Biochemist: The target is a STAS/SEC14 domain-containing protein from Gammaproteobacteria.

Target sequence: MPTVQIKAQLSFDELQNVVKQFNSSDLERFALFVYQIHAQRKAPSLPRRESELVMKINQKLPSEIQVAYDNLIAKRQTETLNSKECQELLDFTEKVEQFEAKRIEAMTELGGLRQISLTQLMNDLGIKSPAYV

Starting antibody Fv, numbered sequentially along each chain: VH: DVQLQESGPSLVKPSQTLSLTCSVTGDAKKIPRFSWIRKFPGNRLEYMGYVRRTGGAVYNPSLKSRISITRDTSKNQYYLDLNSVTTEDTATYYCANLRRNYWGQGTLVTVSA VL: DIVLTQSPATLSVTPGNSVSLSCRASQSVNAFLHWYQQKSHESPRLLIKAADSRYSGIPSRFSGSGSGTDFTLSINSVETEDFGMYFCQQLGTRLTTFGGGTKLEIK

The predicted pose of the binder on its target:
């Protein structure tokens, strides 16, 4: 099928309406693209790989997981956990540790690119180890 | 899969420092902490402490004055140093990640003159 | 520190019979108590998580119960492969501790 290029101008509001029509997959791809452009404009001197690693390092747990985890930690401290809640806390702890292991992997690679130790990198980024169960 | 293997001397003299290495193979980057545990000849287990991949350590208070657990993440190695050993430190030493249920095979260290 | 007291120290049993092993904590650990088996020349094997949850691949003849300070490991119809040491472990505090162990041996 032949394609024809048409130049059109869209207002910001019109562009927002088009983006609202994206399916979930395309919306996710578009959001990542916007974040990449934004990051490049804020830190044009950073190499692309280093910028990707900094973004990975700054990712946070989903708020729903964090809230559930914090609630179980509070119940542990007051000794009101039952067996099911203890298992849930162990499972959440596994998820938190897995998340942090991926973060450590990204920090290790970034330290290698910057030729500094992991400890020095964590100090440079203001990162502290979380408390574990 | 992650595999843990202990290495170091099998014989140490009293008053010396016992130094062991835990070598980690496989996807070690996902393991956030490593523990040392020992089993005495009477089959009693003692949790010695752990070190985080990021460097922080926690020790059993009974060992706090003599123990150091450290790491080299570039080599995927974790270290146990136990100072001023006596014959009562004779044990099989294990490195482990208890939360993911990974254990080394253990290494017997005998403290004897 | 939380002290775990296991009893009995030694338990002699004829294969096919059932046994119960006790672990008592000096203070409450909620349900943060694991059970391990250790055979000669092997690393500890995780049996039960969080007082009552069997670990993957563990036979159904193993079961755990209890909470707070009193915990029980039950082995229904002991098999010859079950002989060895059994340990409880608490994770209710920042520093984990192990019990003194129960030796399960053939009668």
């Amino acid at each position: 099928m032949p394609t024809v290029q048409i130049k059109a101008q869209l207002s910001f509001d019109e562009l927002q309406n088009v983006v609202k029509q994206f399916n979930s997959s395309d919306l996710e791809r578009f959001a990542l693209f916007v974040y990449q452009i934004h990051a490049q404009r804020k830190a044009p001197s950073l190499p692309r790989r280093e910028s990707e690693l900094v973004m990975k390092i700054n990712q946070k747990l989903p708020s729903e997981i964090q809230v559930a985890y914090d609630n179980l930690i509070a119940k542990r401290q007051t000794e009101t956990l039952n067996s099911k809640e203890c298992q849930e806390l162990l499972d959440f702890t596994e998820k938190v540790e897995q998340f942090e292991a991926k973060r450590i992997e990204a920090m290790t690679e970034l330290g290698g690119l910057r030729q500094i130790s992991l400890t020095q990198l964590m100090n440079d980024l203001g990162i502290k180890s979380p408390a574990y169960v | 899969d992650v595999q843990l293997q202990e290495s170091g001397p099998s014989l140490v003299k009293p008053s010396q420092t016992l130094s062991l290495t835990c070598s980690v193979t496989g996807d070690a980057k996902k393991i956030p902490r490593f523990s040392w545990i020992r089993k005495f000849p009477g089959n009693r287990l003692e949790y010695m402490g752990y070190v985080r991949r990021t460097g922080g350590a926690v020790y059993n208070p009974s060992l706090k004055s003599r123990i150091s657990i450290t790491r080299d993440t570039s080599k995927n190695q974790y270290y146990l140093d136990l100072n001023s050993v006596t014959t009562e430190d004779t044990a099989t030493y294990y490195c482990a990640n208890l939360r993911r249920n990974y254990w080394g095979q253990g290494t017997l260290v005998t403290v004897s003159a | 520190d939380i002290v775990l007291t296991q009893s009995p120290a030694t338990l002699s049993v004829t294969p096919g019979n059932s046994v119960s092993l006790s672990c008592r904590a000096s203070q409450s650990v909620n349900a943060f108590l694991h059970w391990y088996q250790q055979k000669s020349h092997e690393s500890p094997r995780l049996l039960i998580k969080a007082a009552d949850s069997r670990y993957s691949g563990i036979p159904s003849r193993f079961s755990g119960s209890g909470s707070g300070t009193d915990f029980t490991l039950s082995i229904n119809s002991v098999e010859t492969e079950d002989f060895g040491m059994y340990f409880c472990q608490q994770l209710g505090t920042r520093l984990t501790t192990f019990g003194g162990g129960t030796k399960l041996e053939i009668k």

Structural biologist: Every structure here, and every gain, loss or lack of change in stability, is computed rather than measured.

Biochemist: The first candidate combines VH K30->R, VL F32->D and VL A50->H. What do the original residues touch?

Structural biologist: VH K30 grazes target E97, Q98 and A101. VL F32 nestles among target R76, L81, C86, L89 and L90, and VL A50 contacts S83 and Q87. The trio is predicted to destabilize the complex, and no reliable pose emerges. Putting a charge into that largely nonpolar patch may be costly, but nothing isolates it. The start remains the reference.

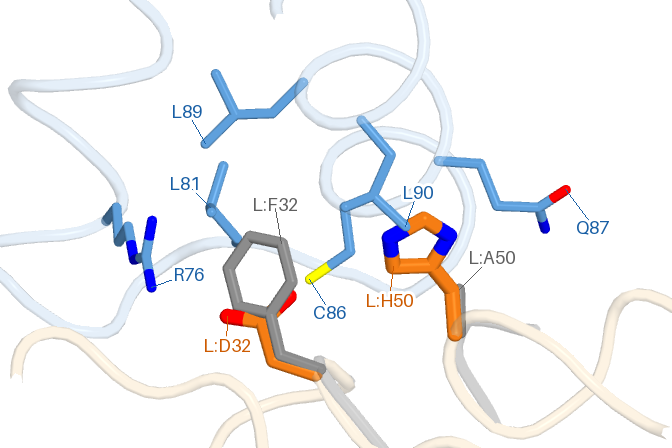
VL F32->D and A50->H are overlaid on the earlier pose near target R76, L81, C86, Q87, L89 and L90, with old side chains gray, new ones orange and the target blue. Each close-up shows one of several predicted models, with close polar atoms joined by dashes; the description keeps to bonds found in a majority of the models.

Biochemist: What about VH Y50->P?

Structural biologist: The tyrosine has no consistent target contact, and predicted stability is essentially unchanged. Proline makes none either, though VH R52 gains a hydrogen bond to the target's P130 backbone. The ring seems dispensable, but the reference stays.

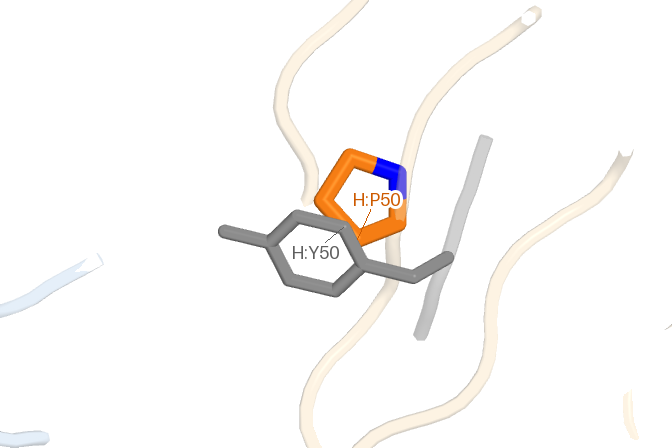
VH Y50->P is shown, with no target residue close enough to draw.

Biochemist: And VL G92->E, where glycine only brushes target R76?

Structural biologist: It is predicted to leave stability about the same. Glutamate forms a salt bridge and a backbone hydrogen bond with R76, while VL N30 loses its bond to the target's L81 backbone. The changes may cancel, and the substitution is not kept.

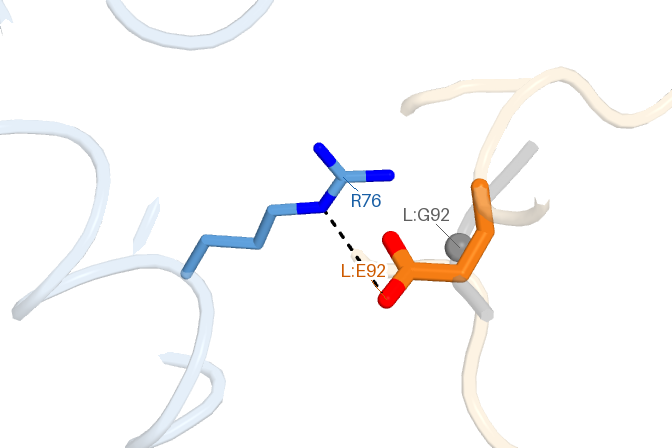
VL G92->E is shown beside target R76.

Biochemist: Next come VH P32->T, VH R52->Q and VL N30->S.

Structural biologist: VH P32 rests against target E97, and VH R52 against Y132. VL N30 touches E79 and L81, hydrogen-bonding to the latter's backbone. Together the substitutions are predicted to stabilize the complex greatly, giving a new reference. The pose shifts: threonine meets target A101 and I104, glutamine bonds to the P130 backbone, and serine retains the L81 bond. VH T54 and G56 gain backbone bonds to target S129, while VL A50 lets go. A better-seated VH may explain the gain, though no single substitution can claim it.

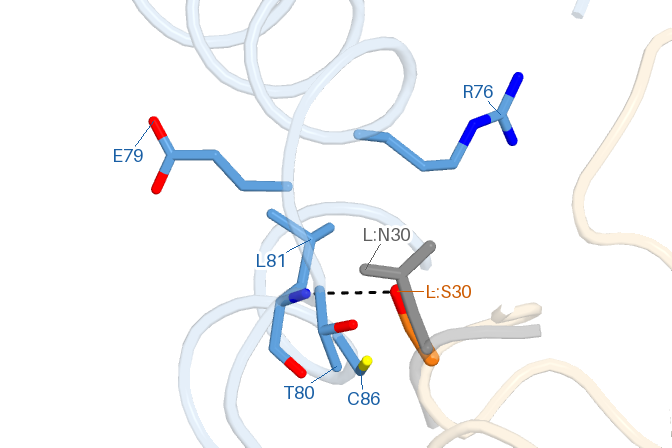
VL N30->S is shown with target R76, E79, T80, L81 and C86.

Biochemist: How do VH T54->I, G55->Y and R100->Y fare on that background?

Structural biologist: VH T54 touches target I104 and M122 and hydrogen-bonds to S129, which VH G55 skims. VH R100 forms a salt bridge with target E94. The prediction is a destabilized complex, so we discard them. Isoleucine reaches target L118, and VH Y55 bonds to E100, but the E94 bridge and the S129 bonds from VH positions 54 and 56 disappear. Added bulk apparently cannot repay those polar losses.

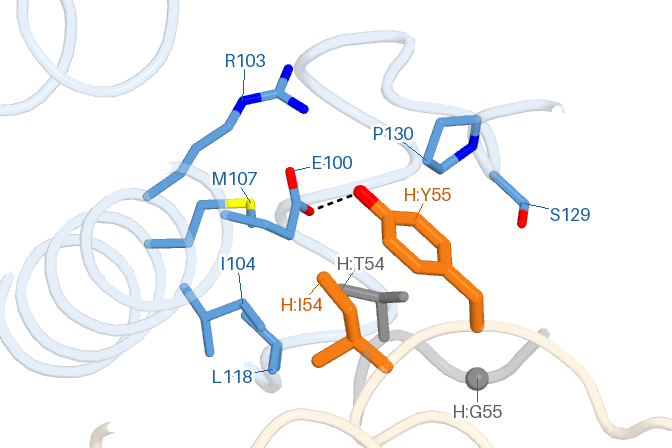
VH T54->I and G55->Y are shown near target E100, R103, I104, M107, L118, S129 and P130.

Biochemist: Suppose VH Y50->P returns, with VH V58->N and VL G92->N.

Structural biologist: Neither VH residue has a steady target contact, while VL G92 now makes a backbone hydrogen bond to target R76. This candidate is predicted to stabilize the complex and becomes the reference. VH P50 and N58 both meet target Y132, and VH Q52 gains a backbone bond to it. VL N92 keeps the R76 bond and lies against that residue. Enclosing Y132 plausibly helps, although the proline alone was neutral in the earlier background.

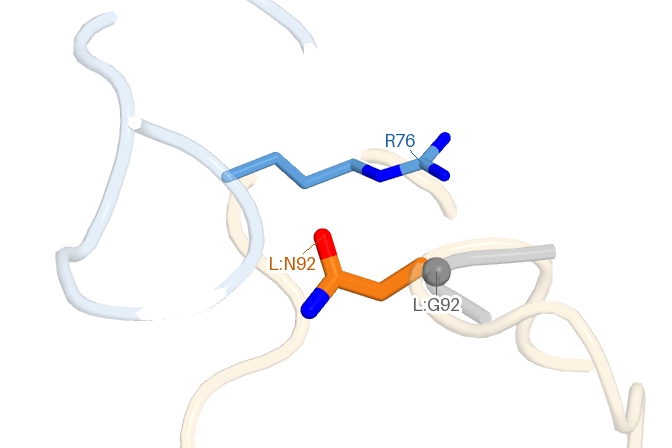
VL G92->N is shown next to target R76.

Biochemist: What happens with VH R99->P?

Structural biologist: The arginine lies along target T93 and E97 and forms salt bridges with E94 and E97. Replacing it is predicted to destabilize the complex. Proline makes no lasting contact, and VH R33 switches its bridge from target E100 to E97. That acidic helix face probably needs the long, positive side chain, so arginine stays.

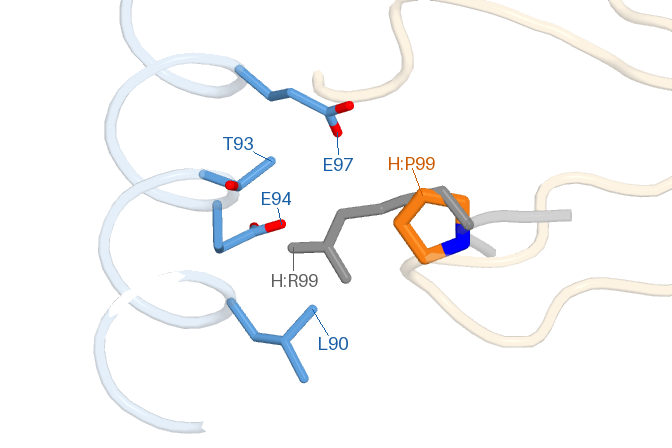
VH R99->P is shown facing target L90, T93, E94 and E97.

Biochemist: And VH R99->Y, replacing the same bridging arginine with a ring?

Structural biologist: Here the predicted destabilization is large, and the reference holds. Tyrosine also finds no steady partner, and VL S28 loses a hydrogen bond to target T80. Both replacements remove the charge, which suggests size alone is insufficient.

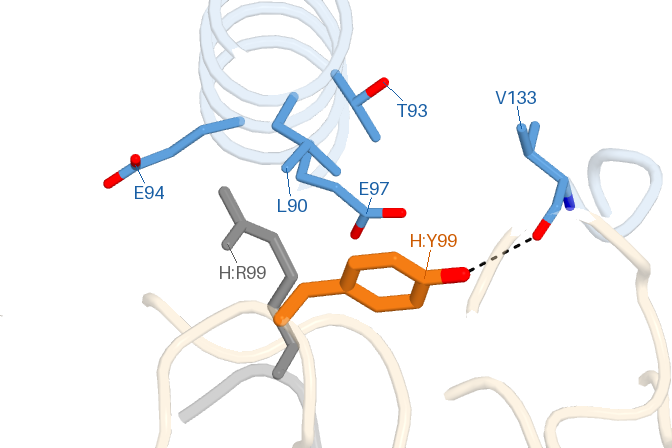
VH R99->Y is shown with target L90, T93, E94, E97 and V133.

Biochemist: VH K29 sits against target E105. What does K29->Y do?

Structural biologist: It is predicted to destabilize the complex and is dropped. Tyrosine scarcely reaches target A101 and E105, and VH Q52 and G56 lose their backbone bonds to Y132. A flexible, positive lysine may suit the neighboring glutamate better, though the contacts don't explain the distant losses.

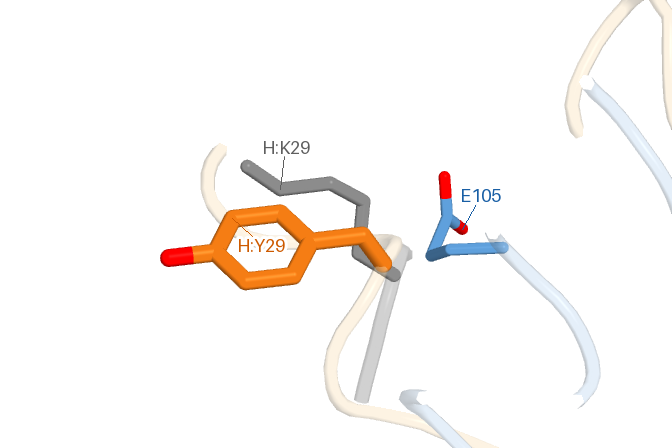
VH K29->Y is shown beside target E105.

Biochemist: Consider VH T32->I, VL A31->F and VL N92->A.

Structural biologist: VH T32 touches target E100, A101 and I104, VL A31 touches C86, and VL N92 holds R76. Destabilization is predicted, so none carries forward. Isoleucine adds target E97 and phenylalanine adds N82 and S83, but alanine retains little contact with R76. Backbone bonds from VH Q52 to Y132 and VH T54 to S129 also go. Those losses may outweigh the extra nonpolar surface, though I can't single out a substitution.

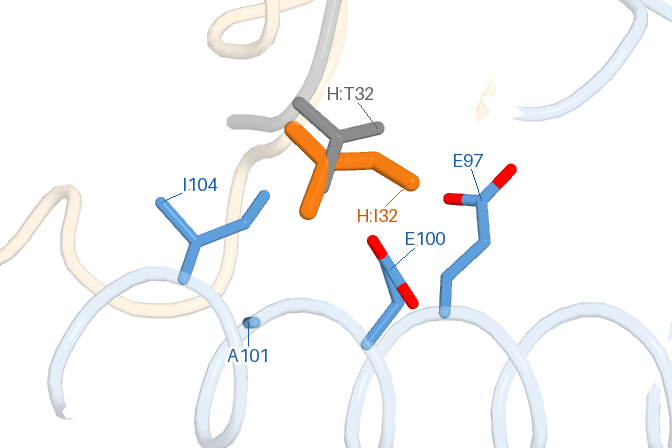
VH T32->I is shown among target E97, E100, A101 and I104.

Biochemist: What about VL L91->F, where leucine makes just a glancing contact with target R76?

Structural biologist: That is predicted to stabilize the complex, and it becomes the reference. Phenylalanine only grazes target R76 and L90, so direct contact explains little. Elsewhere VH T32 gains a hydrogen bond to target E97 and VH R99 lies closer along E94, while VH R33 loses its E100 bridge. The ring may adjust how the Fv sits.

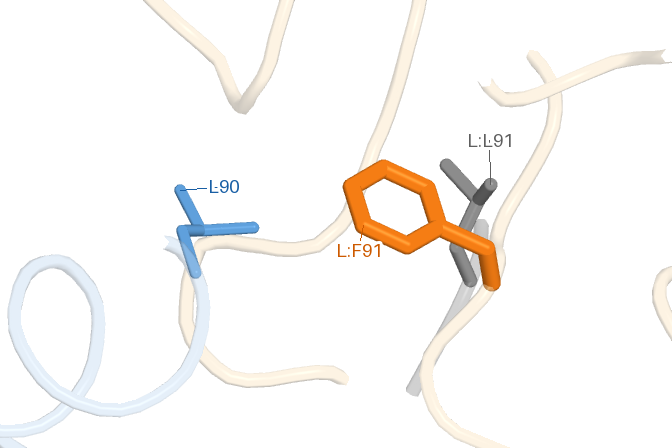
VL L91->F is shown near target L90.

Biochemist: Now take VH R53->H, VH A57->Y and VL F32->D.

Structural biologist: VH R53 touches target I104 and forms a salt bridge with E105, VH A57 skims Y132, and VL F32 occupies its patch around L81 and L89. The set is predicted to destabilize the complex severely and is rejected. There is no trustworthy pose to inspect. Both candidates carrying this aspartate end that way, which casts suspicion on it, but weakening the E105 bridge could also matter.

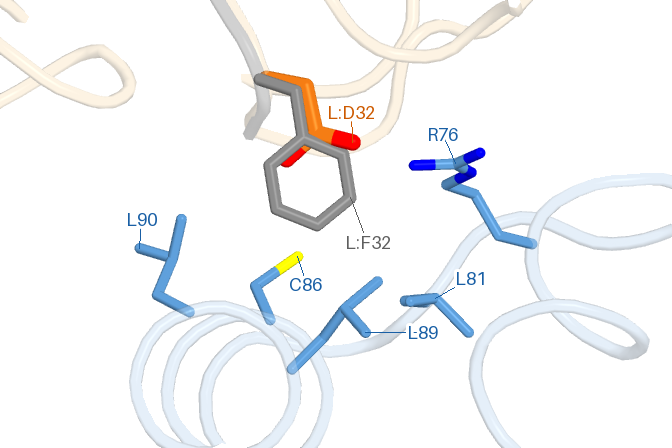
VL F32->D is overlaid on the earlier pose with target R76, L81, C86, L89 and L90.

Biochemist: How about VH R53->K, T54->Y and R99->K?

Structural biologist: The arginines pair with target glutamates, VH R53 with E105 and VH R99 with E94 and E97. VH T54 fits against target I104, M122 and S129. A strongly destabilized complex is predicted, with no dependable pose, so the reference stands. Lysine preserves charge but lacks arginine's broad hydrogen-bonding group, and tyrosine may crowd the threonine's site. Either could contribute.

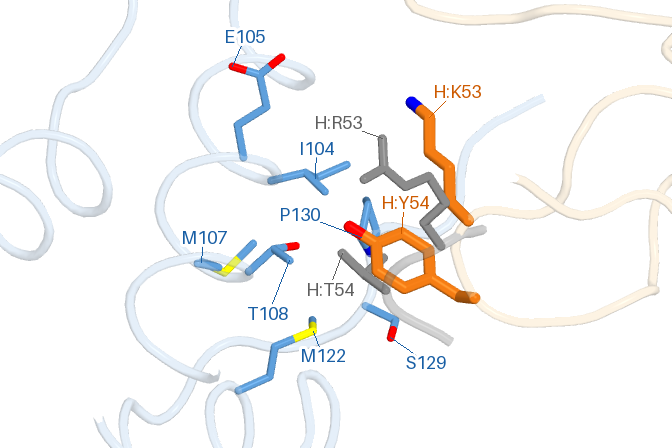
VH T54->Y and R53->K are shown near target I104, E105, M107, T108, M122, S129 and P130.

Biochemist: And VL F32->L alone, where the ring touches target R76, L81, C86, L89 and L90?

Structural biologist: Predicted stability hardly moves. Leucine retains only R76 and C86, so a smaller nonpolar side chain seems tolerable despite the reduced contact. The reference keeps phenylalanine.

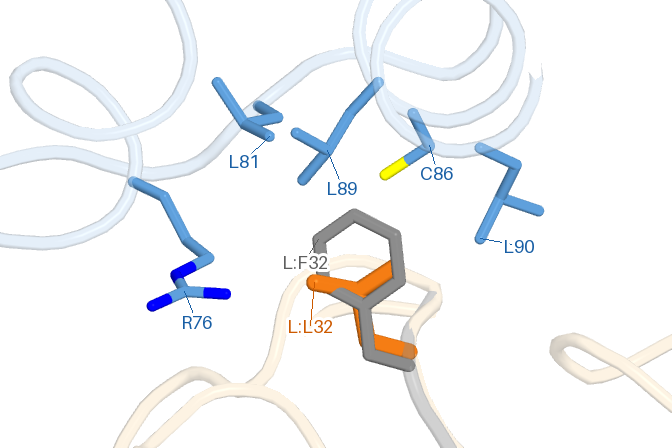
VL F32->L is shown among target R76, L81, C86, L89 and L90.

Biochemist: What do VH Q52->L, L98->S and R99->Q give?

Structural biologist: VH Q52 hydrogen-bonds to target P130 and Y132, VH L98 has no regular target contact, and VH R99 bridges E94 and E97. They are predicted to destabilize the complex sharply and are not adopted. The pose is too uncertain to read. Losing the glutamine's amide and the arginine's charge could hurt, as could altered support for the CDR-H3 loop.

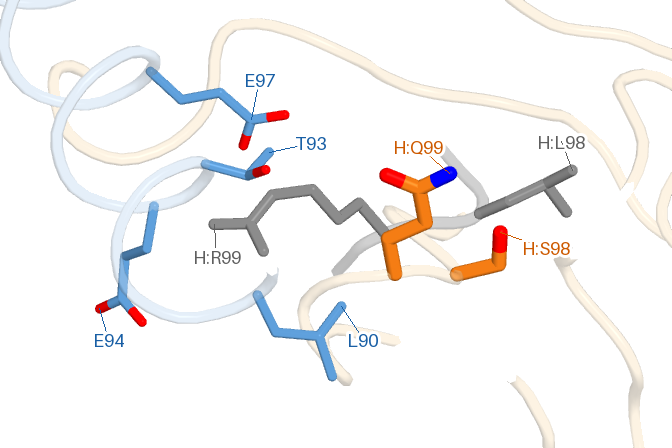
VH R99->Q and L98->S are shown near target L90, T93, E94 and E97.

Biochemist: Which design is best overall?

Structural biologist: The one carrying VH P32->T, Y50->P, R52->Q and V58->N with VL N30->S, L91->F and G92->N. It is predicted to stabilize the complex greatly relative to the start, with a confidently modelled interface.

Its sequence is: VH: DVQLQESGPSLVKPSQTLSLTCSVTGDAKKITRFSWIRKFPGNRLEYMGPVQRTGGANYNPSLKSRISITRDTSKNQYYLDLNSVTTEDTATYYCANLRRNYWGQGTLVTVSA VL: DIVLTQSPATLSVTPGNSVSLSCRASQSVSAFLHWYQQKSHESPRLLIKAADSRYSGIPSRFSGSGSGTDFTLSINSVETEDFGMYFCQQFNTRLTTFGGGTKLEIK

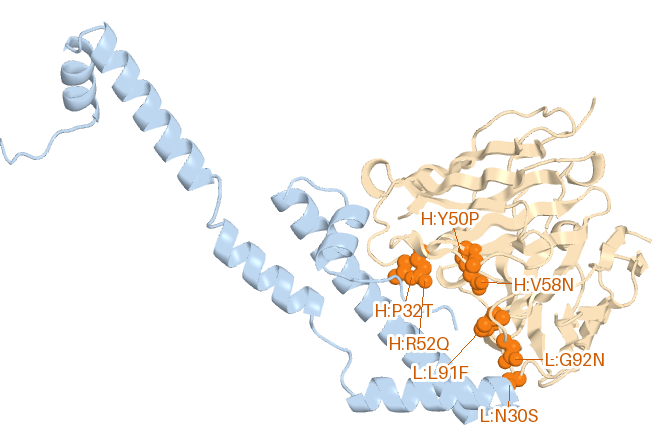
The whole final complex shows the target pale blue, the binder pale orange and the side chains that differ from the start as orange spheres.

Biochemist: So what does this target want from a binder?

Structural biologist: The predictions favor positive side chains along its acidic helix: arginines at VH 99 and 100 for E94 and E97, with VH R53 and K29 near E105. Support is clearest for VH R99 and K29, where single substitutions are unfavorable.

They also favor compact polar residues, with VH T32 at target E97 and VH Q52 and T54 bonding to the S129 to Y132 loop, while VH P50 and N58 flank Y132. That evidence comes from combined substitutions. On VL, they favor a nonpolar residue at 32 for the patch around target C86, phenylalanine at 91, and S30 and N92 bonding to target L81 and R76.

They argue against removing the positive charges and, less certainly, against aspartate at VL 32 or bulky residues at VH 54 and 55 that add contact at the expense of hydrogen bonds.